# Changing a helical minibinder against a Legionellales HTH cro/C1-type protein

The starting design is a 63-residue minibinder that lays two helices across a mostly helical surface of its target, an HTH cro/C1-type domain-containing protein from Legionellales.

Starting design: SSAPQNILERILARARRYYEEKKEMIRESGSADKAEELREAIRRFEEFERKFEELKREFEEEQ

Target: MEKVNLTKQFAYRLRDAMIAAGHNSQRSPSGVCIHKLAEMTGYSLQICRKYLRGEVIPDPVKLIEIASKLNVSPGWLLFGETHNDPGTSKEHITISKSLLHHIFTKAACLYNRELVEDDVSDFLMDLINDISLINATEEQSKKIIDLAISSVSHFRHSQRT

The predicted pose of the binder on its target:
């Protein structure tokens, strides 16, 4: 078992945060624009490169400033914690009650078709997550739900004689 | 935007995968009604594709 390297894990999360902020670069070895990191922080290119290569972790003042500029939690950036901060938990899904009701209503047929229950649960969780994240009207979301469920109900092999 | 088109493509890919598996199951079965079962599977997939394209077009028109 390899030791956890905090500086490398910090670098991965820093890169992810920069990509989420739109600072990706196809030609940079790190995948992000080092100059943009230096510009937003005021730090030298040399220290920014070290952060992105996982060679050093910033001191607490610099860590807080970097996290603020990238609109992420310093704790997440440094440790990758999955805390239940309001609006930042990855273990929670936000979906309207109307859409959730529609999913359950349409999905009832999947449970009656003798499919493997874990497969149905995984499919429904993926669907709920997808619906929670799309930029679509409620009407459009219901059409997506109907199509997704029909892709399983009409074509998935059932245990019939 | 995140990403009705991505969701639609995953839905189509799943449907196509299941559809191809269902056709192969029908071909390998001992069923006396293989031809009719295959025609029904093709018809259902063609209907699914029509609904997919209609919905995809709705999102493209809003772009």
């Amino acid at each position: 078992m390899e030791k956890v390297n905090l500086t490398k894990q910090f670098a991965y999360r820093l890169r992810d945060a920069m990509i989420a902020a739109g600072h990706n670069s196809q030609r940079s070895p790190s995948g992000v624009c080092i100059h943009k990191l230096a510009e937003m922080t005021g730090y030298s290119l040399q220290i920014c490169r070290k952060y992105l290569r996982g060679e050093v972790i910033p001191d607490p003042v610099k860590l807080i400033e970097i996290a603020s500029k990238l609109n992420v939690s310093p704790g997440w950036l440094l440790f990758g914690e999955t805390h239940n901060d309001p609006g930042t938990s990855k273990e929670h899904i936000t979906i309207s009650k109307s859409l959730l009701h529609h999913i359950f209503t349409k999905a009832a047929c999947l449970y009656n078709r003798e499919l493997v229950e874990d497969d149905v649960s995984d499919f429904l969780m993926d669907l709920i997550n997808d619906i929670s994240l799309i930029n679509a009207t409620e009407e459009q979301s219901k059409k997506i739900i109907d199509l997704a469920i029909s892709s399983v109900s009409h074509f998935r092999h059932s245990q019939r004689t | 935007s995140s990403a009705p088109q991505n969701i639609l493509e995953r839905i189509l890919a799943r449907a196509r995968r299941y559809y191809e598996e269902k056709k192969e199951m029908i071909r390998e079965s001992g069923s006396a009604d293989k031809a009719e079962e295959l025609r029904e599977a093709i018809r259902r997939f063609e209907e699914f594709e029509r609904k997919f394209e209609e919905l995809k077009r709705e999102f493209e028109e809003e772009q």

Every structure here is a model, and every effect on binding is computed from those models rather than measured.

On binder helix 1, Ile7 and Arg10 meet target Asp130, Ile11 and Ala15 follow the target helix that carries Ala148 and Ser151, and Tyr18 reaches target Arg156. Binder helix 2 runs back the other way, covering target Phe155, Leu147 and Ile144 with hydrophobic side chains and ending in polar contacts with target Lys143 and Gln140.

Each variant changes the binder and is compared with the template, the best design so far. The starting design is the first template.

## 1. Ile7Lys/Phe45Met

Ile7, on helix 1, rests against target Asp130 and Ile134, and Phe45, on helix 2, against target Phe155. Against the template, the pair is predicted to lose heavily on binding. The model cannot place the variant reliably. A charge beside target Ile134 or the loss of an aromatic partner for target Phe155 could be responsible, but the two cannot be separated.

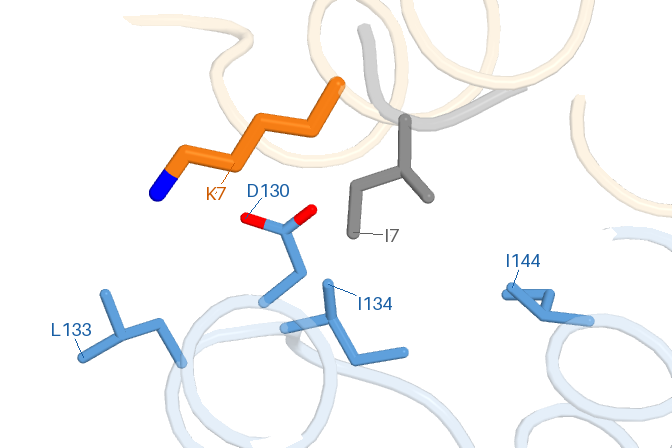
Ile7Lys, with the old side chain in gray, the new one in orange, and target Asp130, Leu133, Ile134 and Ile144 in blue. Here and below, any dashes link polar atoms that lie close in one sampled model; a bond that most other predictions lack is treated as absent in the text.

## 2. Ala15Ser

The methyl group of Ala15, on helix 1, sits against target Ser151 and Phe155. Predicted binding after Ala15Ser is worse than that of the template. The serine hydrogen-bonds to target Ser151 and the backbone of target Ala148, but the binder shifts and its Ile11 leaves target Leu147 and Ala148. The new bonds apparently do not repay the disturbed packing.

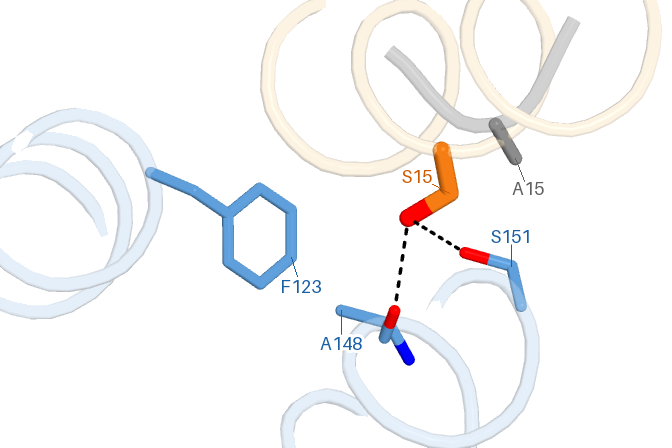
Ala15Ser with target Phe123, Ala148 and Ser151.

## 3. Ala15Val/Leu55Ile

Ala15 faces target Ser151 and Phe155, while Leu55, on helix 2, contacts target Lys143 and Ile144. In computed binding, the advantage goes to the template by a wide margin. No dependable bound structure emerges. Both new residues branch close to the backbone, which may crowd the interface or strain the helices.

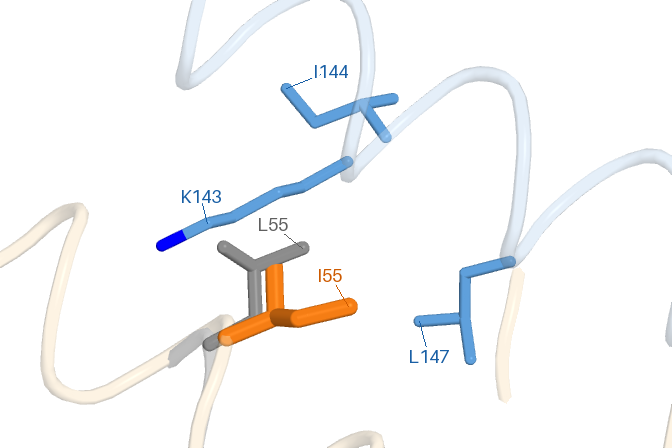
Leu55Ile with target Lys143, Ile144 and Leu147.

## 4. Phe59Met

Phe59, late in helix 2, covers target Ala136, Gln140 and Ile144. The bottom line on Phe59Met is poorer predicted binding. Methionine keeps target Gln140 and Ile144 but not Ala136, and the binder moves. A flexible chain probably fills this site less well than a broad, rigid ring.

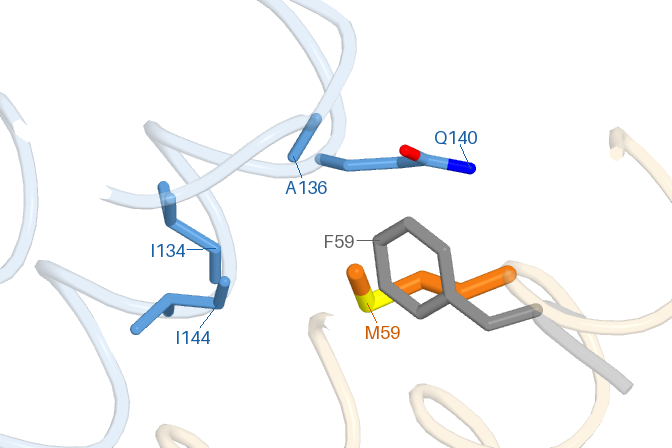
Phe59Met with target Ile134, Ala136, Gln140 and Ile144.

## 5. Glu58Trp

Glu58, on helix 2, forms a salt bridge with target Lys143. Against the template, Glu58Trp is expected to lose badly on binding. The variant's position on the target is uncertain. Tryptophan removes the charge pairing and adds bulk at a polar site, and either could account for the loss.

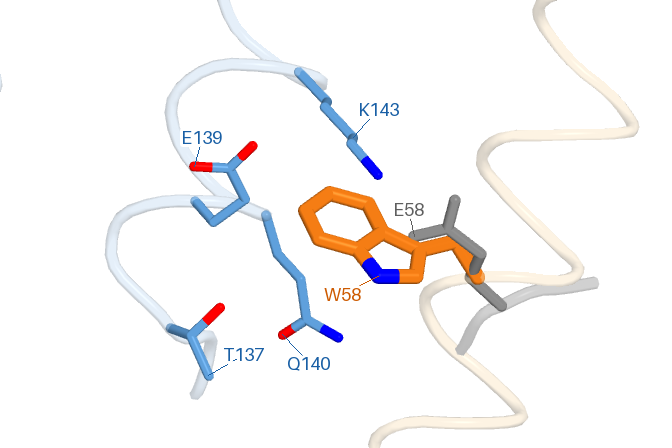
Glu58Trp with target Thr137, Glu139, Gln140 and Lys143.

## 6. Ala3Gly

Ala3, at the start of helix 1, has no lasting contact with the target. Modelled binding after Ala3Gly is worse than the template's. Glycine makes no lasting contact either, but others rearrange, and binder Lys22 loses its hydrogen bond to the backbone of target His154. Glycine may loosen the helix, though the contacts give no direct explanation.

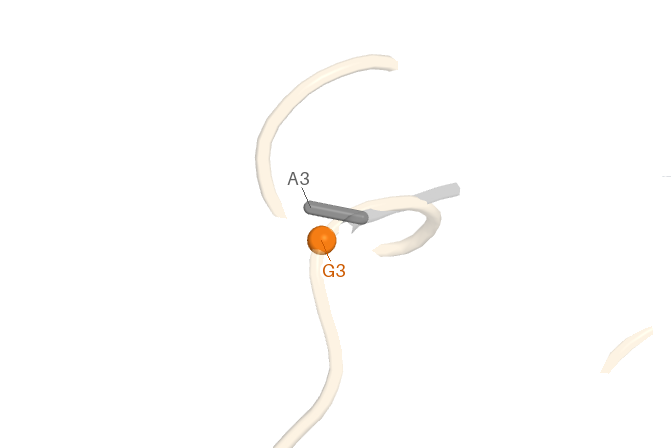
Ala3Gly, with no target residue near enough to draw.

## 7. Arg14Val/Phe59Tyr

Arg14, on helix 1, lies against target Phe123, and Phe59 against target Ala136, Gln140 and Ile144. Between this pair and the template, the predicted binding advantage lies strongly with the template. The model yields no trustworthy complex. Valine may be too short to reach target Phe123, or the tyrosine hydroxyl may fit poorly.

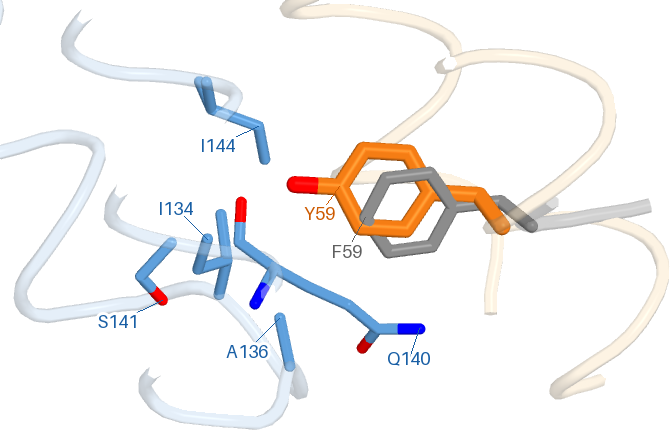
Phe59Tyr with target Ile134, Ala136, Gln140, Ser141 and Ile144.

## 8. Leu8Thr

Leu8, on helix 1, only grazes target Ile144 and Leu147. The net result of Leu8Thr is much poorer predicted binding. The variant has no reliable placement, which such light contacts hardly explain. Leucine may support the binder's own helical packing, a role that suits a small, polar, beta-branched residue poorly.

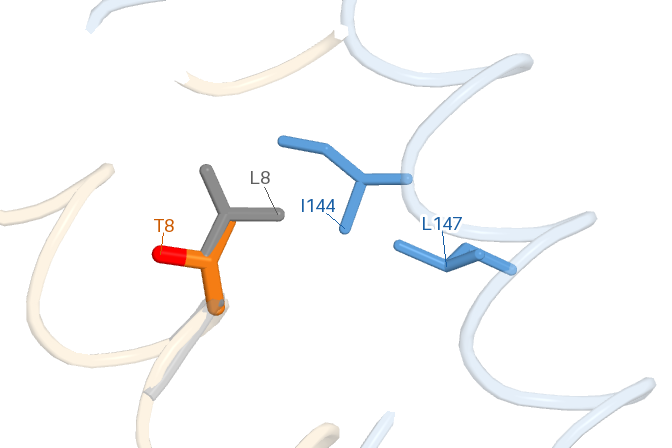
Leu8Thr with target Ile144 and Leu147.

## 9. Leu8Ile/Arg14His

Leu8 brushes target Ile144 and Leu147, and Arg14 leans on target Phe123. Against the template, the pair is predicted to lose by a large margin. The bound arrangement is again unresolved. Isoleucine shares threonine's beta branch, so shape may matter at position 8, but the shorter histidine at 14 could also be the cause.

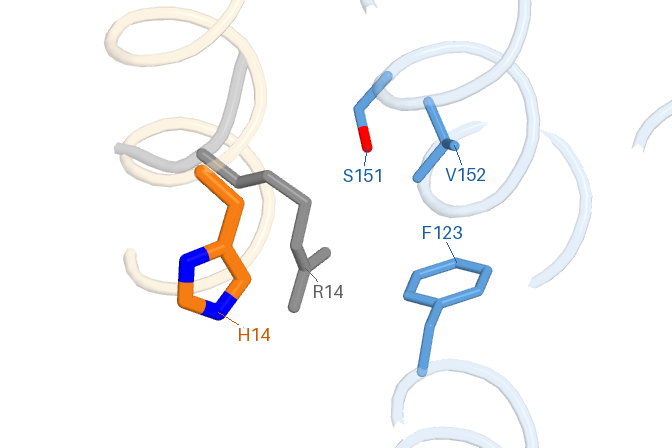
Arg14His with target Phe123, Ser151 and Val152.

## 10. Phe59Arg

The ring of Phe59 spans target Ala136, Gln140 and Ile144. Binding after Phe59Arg is computed to be worse than that of the template. Arginine retains only target Gln140, giving up both nonpolar partners. As with methionine, this suggests that the site prefers a hydrophobic ring.

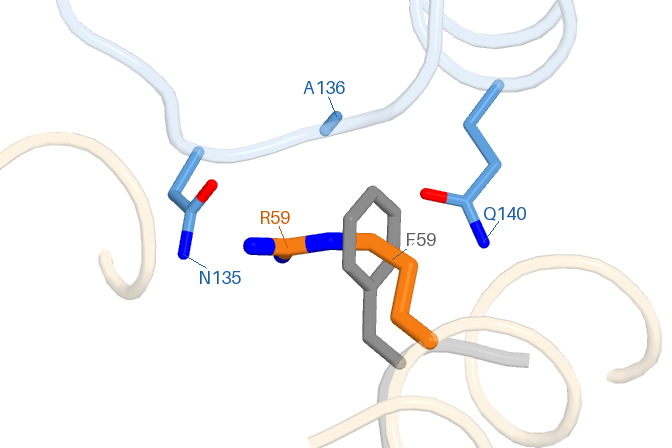
Phe59Arg with target Asn135, Ala136 and Gln140.

## 11. Phe52Met

Phe52, on helix 2, presses against target Leu147. Comparing Phe52Met with the template, the predicted advantage goes to the template. Methionine hardly reaches that leucine, and the binder shifts, parting its Ile11 from target Leu147 and Ala148 and its Arg14 from target Phe123. The ring probably helps seat both helices.

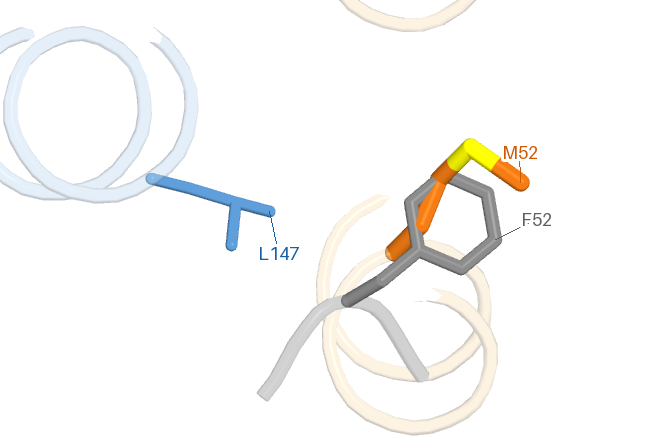
Phe52Met with target Leu147.

## 12. Arg10Gln/Arg14Lys

On helix 1, Arg10 forms a salt bridge with target Asp130 and Arg14 contacts target Phe123. The bottom line on this pair is poorer modelled binding. Neither new residue holds a steady contact with the target. The lost salt bridge and the lost packing are both plausible causes.

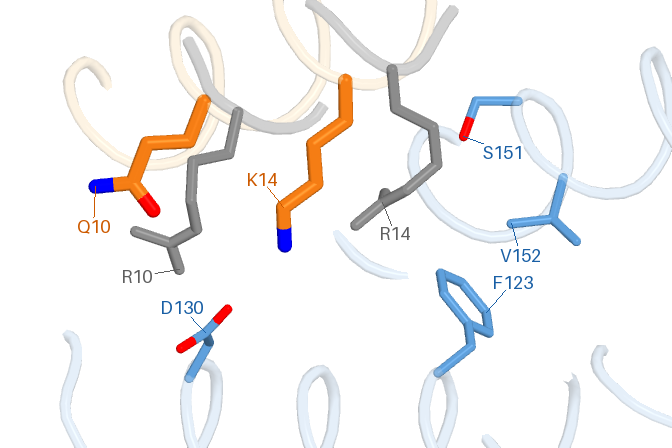
Arg10Gln/Arg14Lys with target Phe123, Asp130, Ser151 and Val152.

## 13. Glu62Ala

Glu62, at the end of helix 2, hydrogen-bonds to target Gln140. Against the template, Glu62Ala is expected to lose on binding. Alanine cannot make that bond, and distant contacts also lapse, including binder Tyr18 with target Phe155. The glutamate may help pin this end of the binder in place.

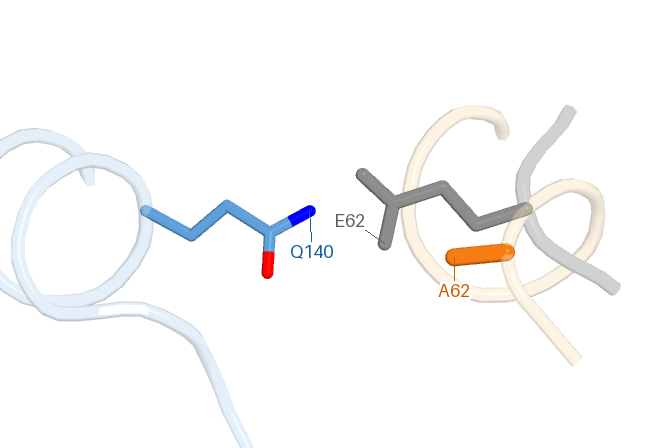
Glu62Ala with target Gln140.

## 14. Arg10Lys

Arg10 pairs its charge with target Asp130. Predicted binding after Arg10Lys is better than that of the template. Lysine forms salt bridges with both target Asp126 and Asp130, which lie one helical turn apart. Its compact charged tip seems to fit between the two carboxylates better than arginine's broad one. The change is carried into the new template.

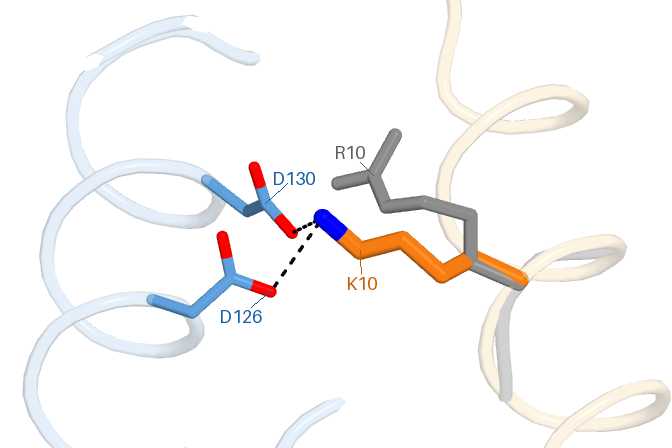
Arg10Lys with target Asp126 and Asp130.

## 15. Phe48Trp

Phe48, on helix 2, sits among target Leu147, Ser151 and Phe155. Between Phe48Trp and the template, the computed binding advantage goes to the variant. Tryptophan keeps all three partners, adds target Ser150, and makes hydrogen-bond contacts with that serine and the backbone of target Leu147. A larger ring with an NH donor probably suits this partly polar patch, even though binder Ile11 and Ala15 lose some packing. Trp48 joins Lys10 in the template.

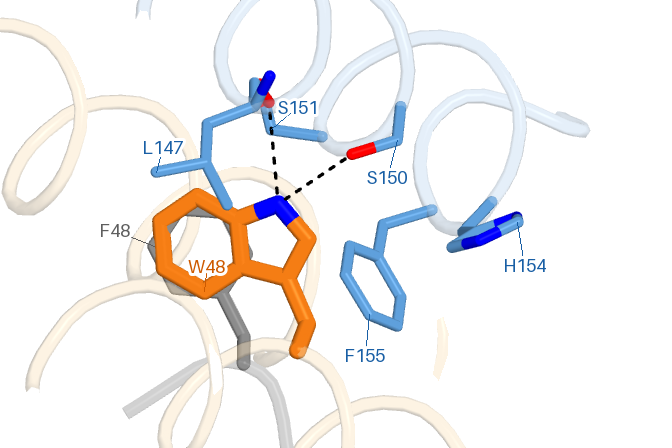
Phe48Trp with target Leu147, Ser150, Ser151, His154 and Phe155.

## 16. Asn6Arg/Tyr18Asp

On helix 1, Asn6 has no stable target contact, while Tyr18 lies against target Val152, Phe155 and Arg156. The net result of the pair is improved predicted binding. Arg6 also lacks a stable partner. Asp18 gives up target Val152, keeps Phe155 and Arg156, and forms a salt bridge with the latter. That bridge is a plausible reason, particularly as binder Arg14 now brings its own positive charge near target Arg156, but neither change is tested alone. Both enter the template.

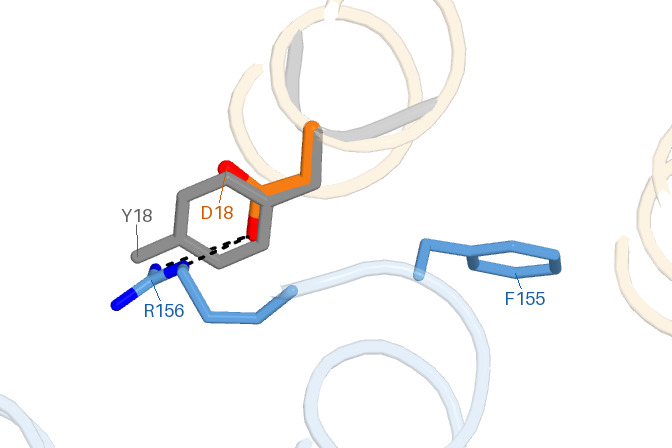
Tyr18Asp with target Phe155 and Arg156.

## 17. Ala15Val

In the current template, Ala15 only skims target Ser151 and Phe155. Against the template, Ala15Val is predicted to lose heavily. Valine packs more closely against both, but three other contacts go: binder Asp18 with target Phe155, binder Trp48 with target Ser150, and a hydrogen bond from binder Arg44 to target His154. Taken with the earlier changes here, this suggests that a side chain larger than alanine acts as a wedge.

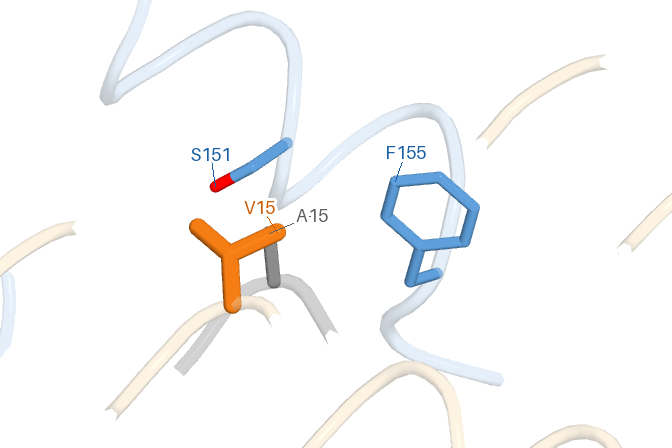
Ala15Val with target Ser151 and Phe155.

## 18. Glu9Phe

Glu9, on helix 1, makes no persistent contact with the target. Modelled binding after Glu9Phe is about on par with that of the template. Phenylalanine finds no steady partner either, while binder Arg17 comes near the like charge of target Arg156. Position 9 appears to contribute little to the interface, and the template keeps its glutamate.

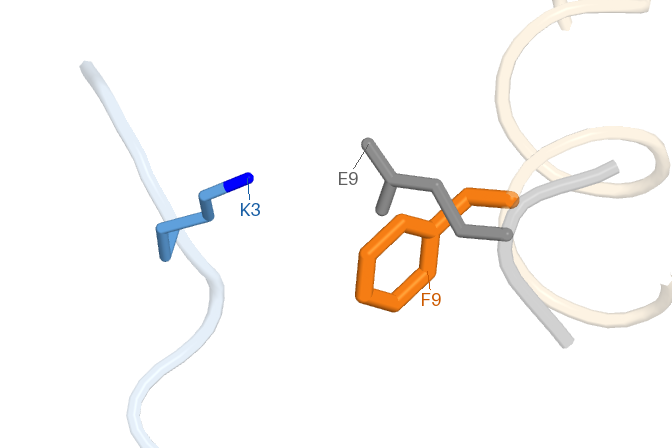
Glu9Phe with target Lys3.

## The final design and what the target favors

The best design is variant 16, which carries Asn6Arg/Arg10Lys/Tyr18Asp/Phe48Trp. It is predicted to bind far better than the starting design, and its interface is modelled with confidence.

Final design: SSAPQRILEKILARARRDYEEKKEMIRESGSADKAEELREAIRRFEEWERKFEELKREFEEEQ

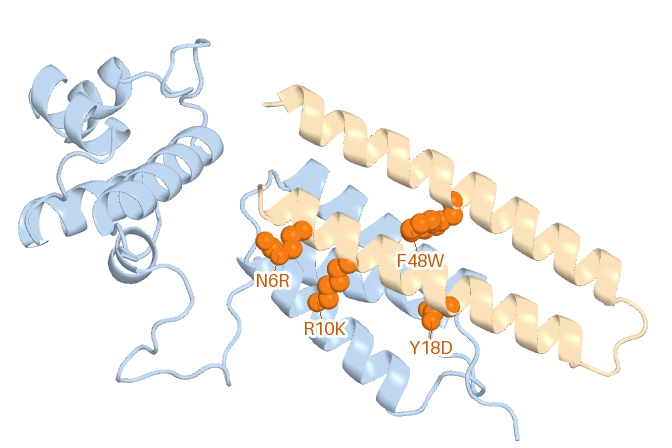
The final complex, with the target in pale blue, the binder in pale orange and the side chains that differ from the start as orange spheres.

The predictions favor a hydrophobic, largely aromatic face on binder helix 2: Phe45 on target Phe155, Phe52 on target Leu147, and Leu55 and Phe59 on target Ile144. At binder position 48 they prefer tryptophan, which combines packing with hydrogen bonding around target Ser150.

Around this face they favor matched polar partners: binder Lys10 between target Asp126 and Asp130, binder Glu58 at target Lys143, and binder Glu62 at target Gln140. Binder Asp18 at target Arg156 fits the pattern, although its evidence comes paired with Arg6. On helix 1, the favored design also keeps Ile7 on target Ile134, Ile11 on target Ala148, and Arg14 on target Phe123 and Asp126.

The predictions argue against enlarging binder Ala15, trading the rings at 52 and 59 for flexible chains, or removing the glutamates at 58 and 62. They also disfavor glycine at 3 and threonine at 8, so helix-friendly residues appear worth keeping even where the binder has little contact with the target.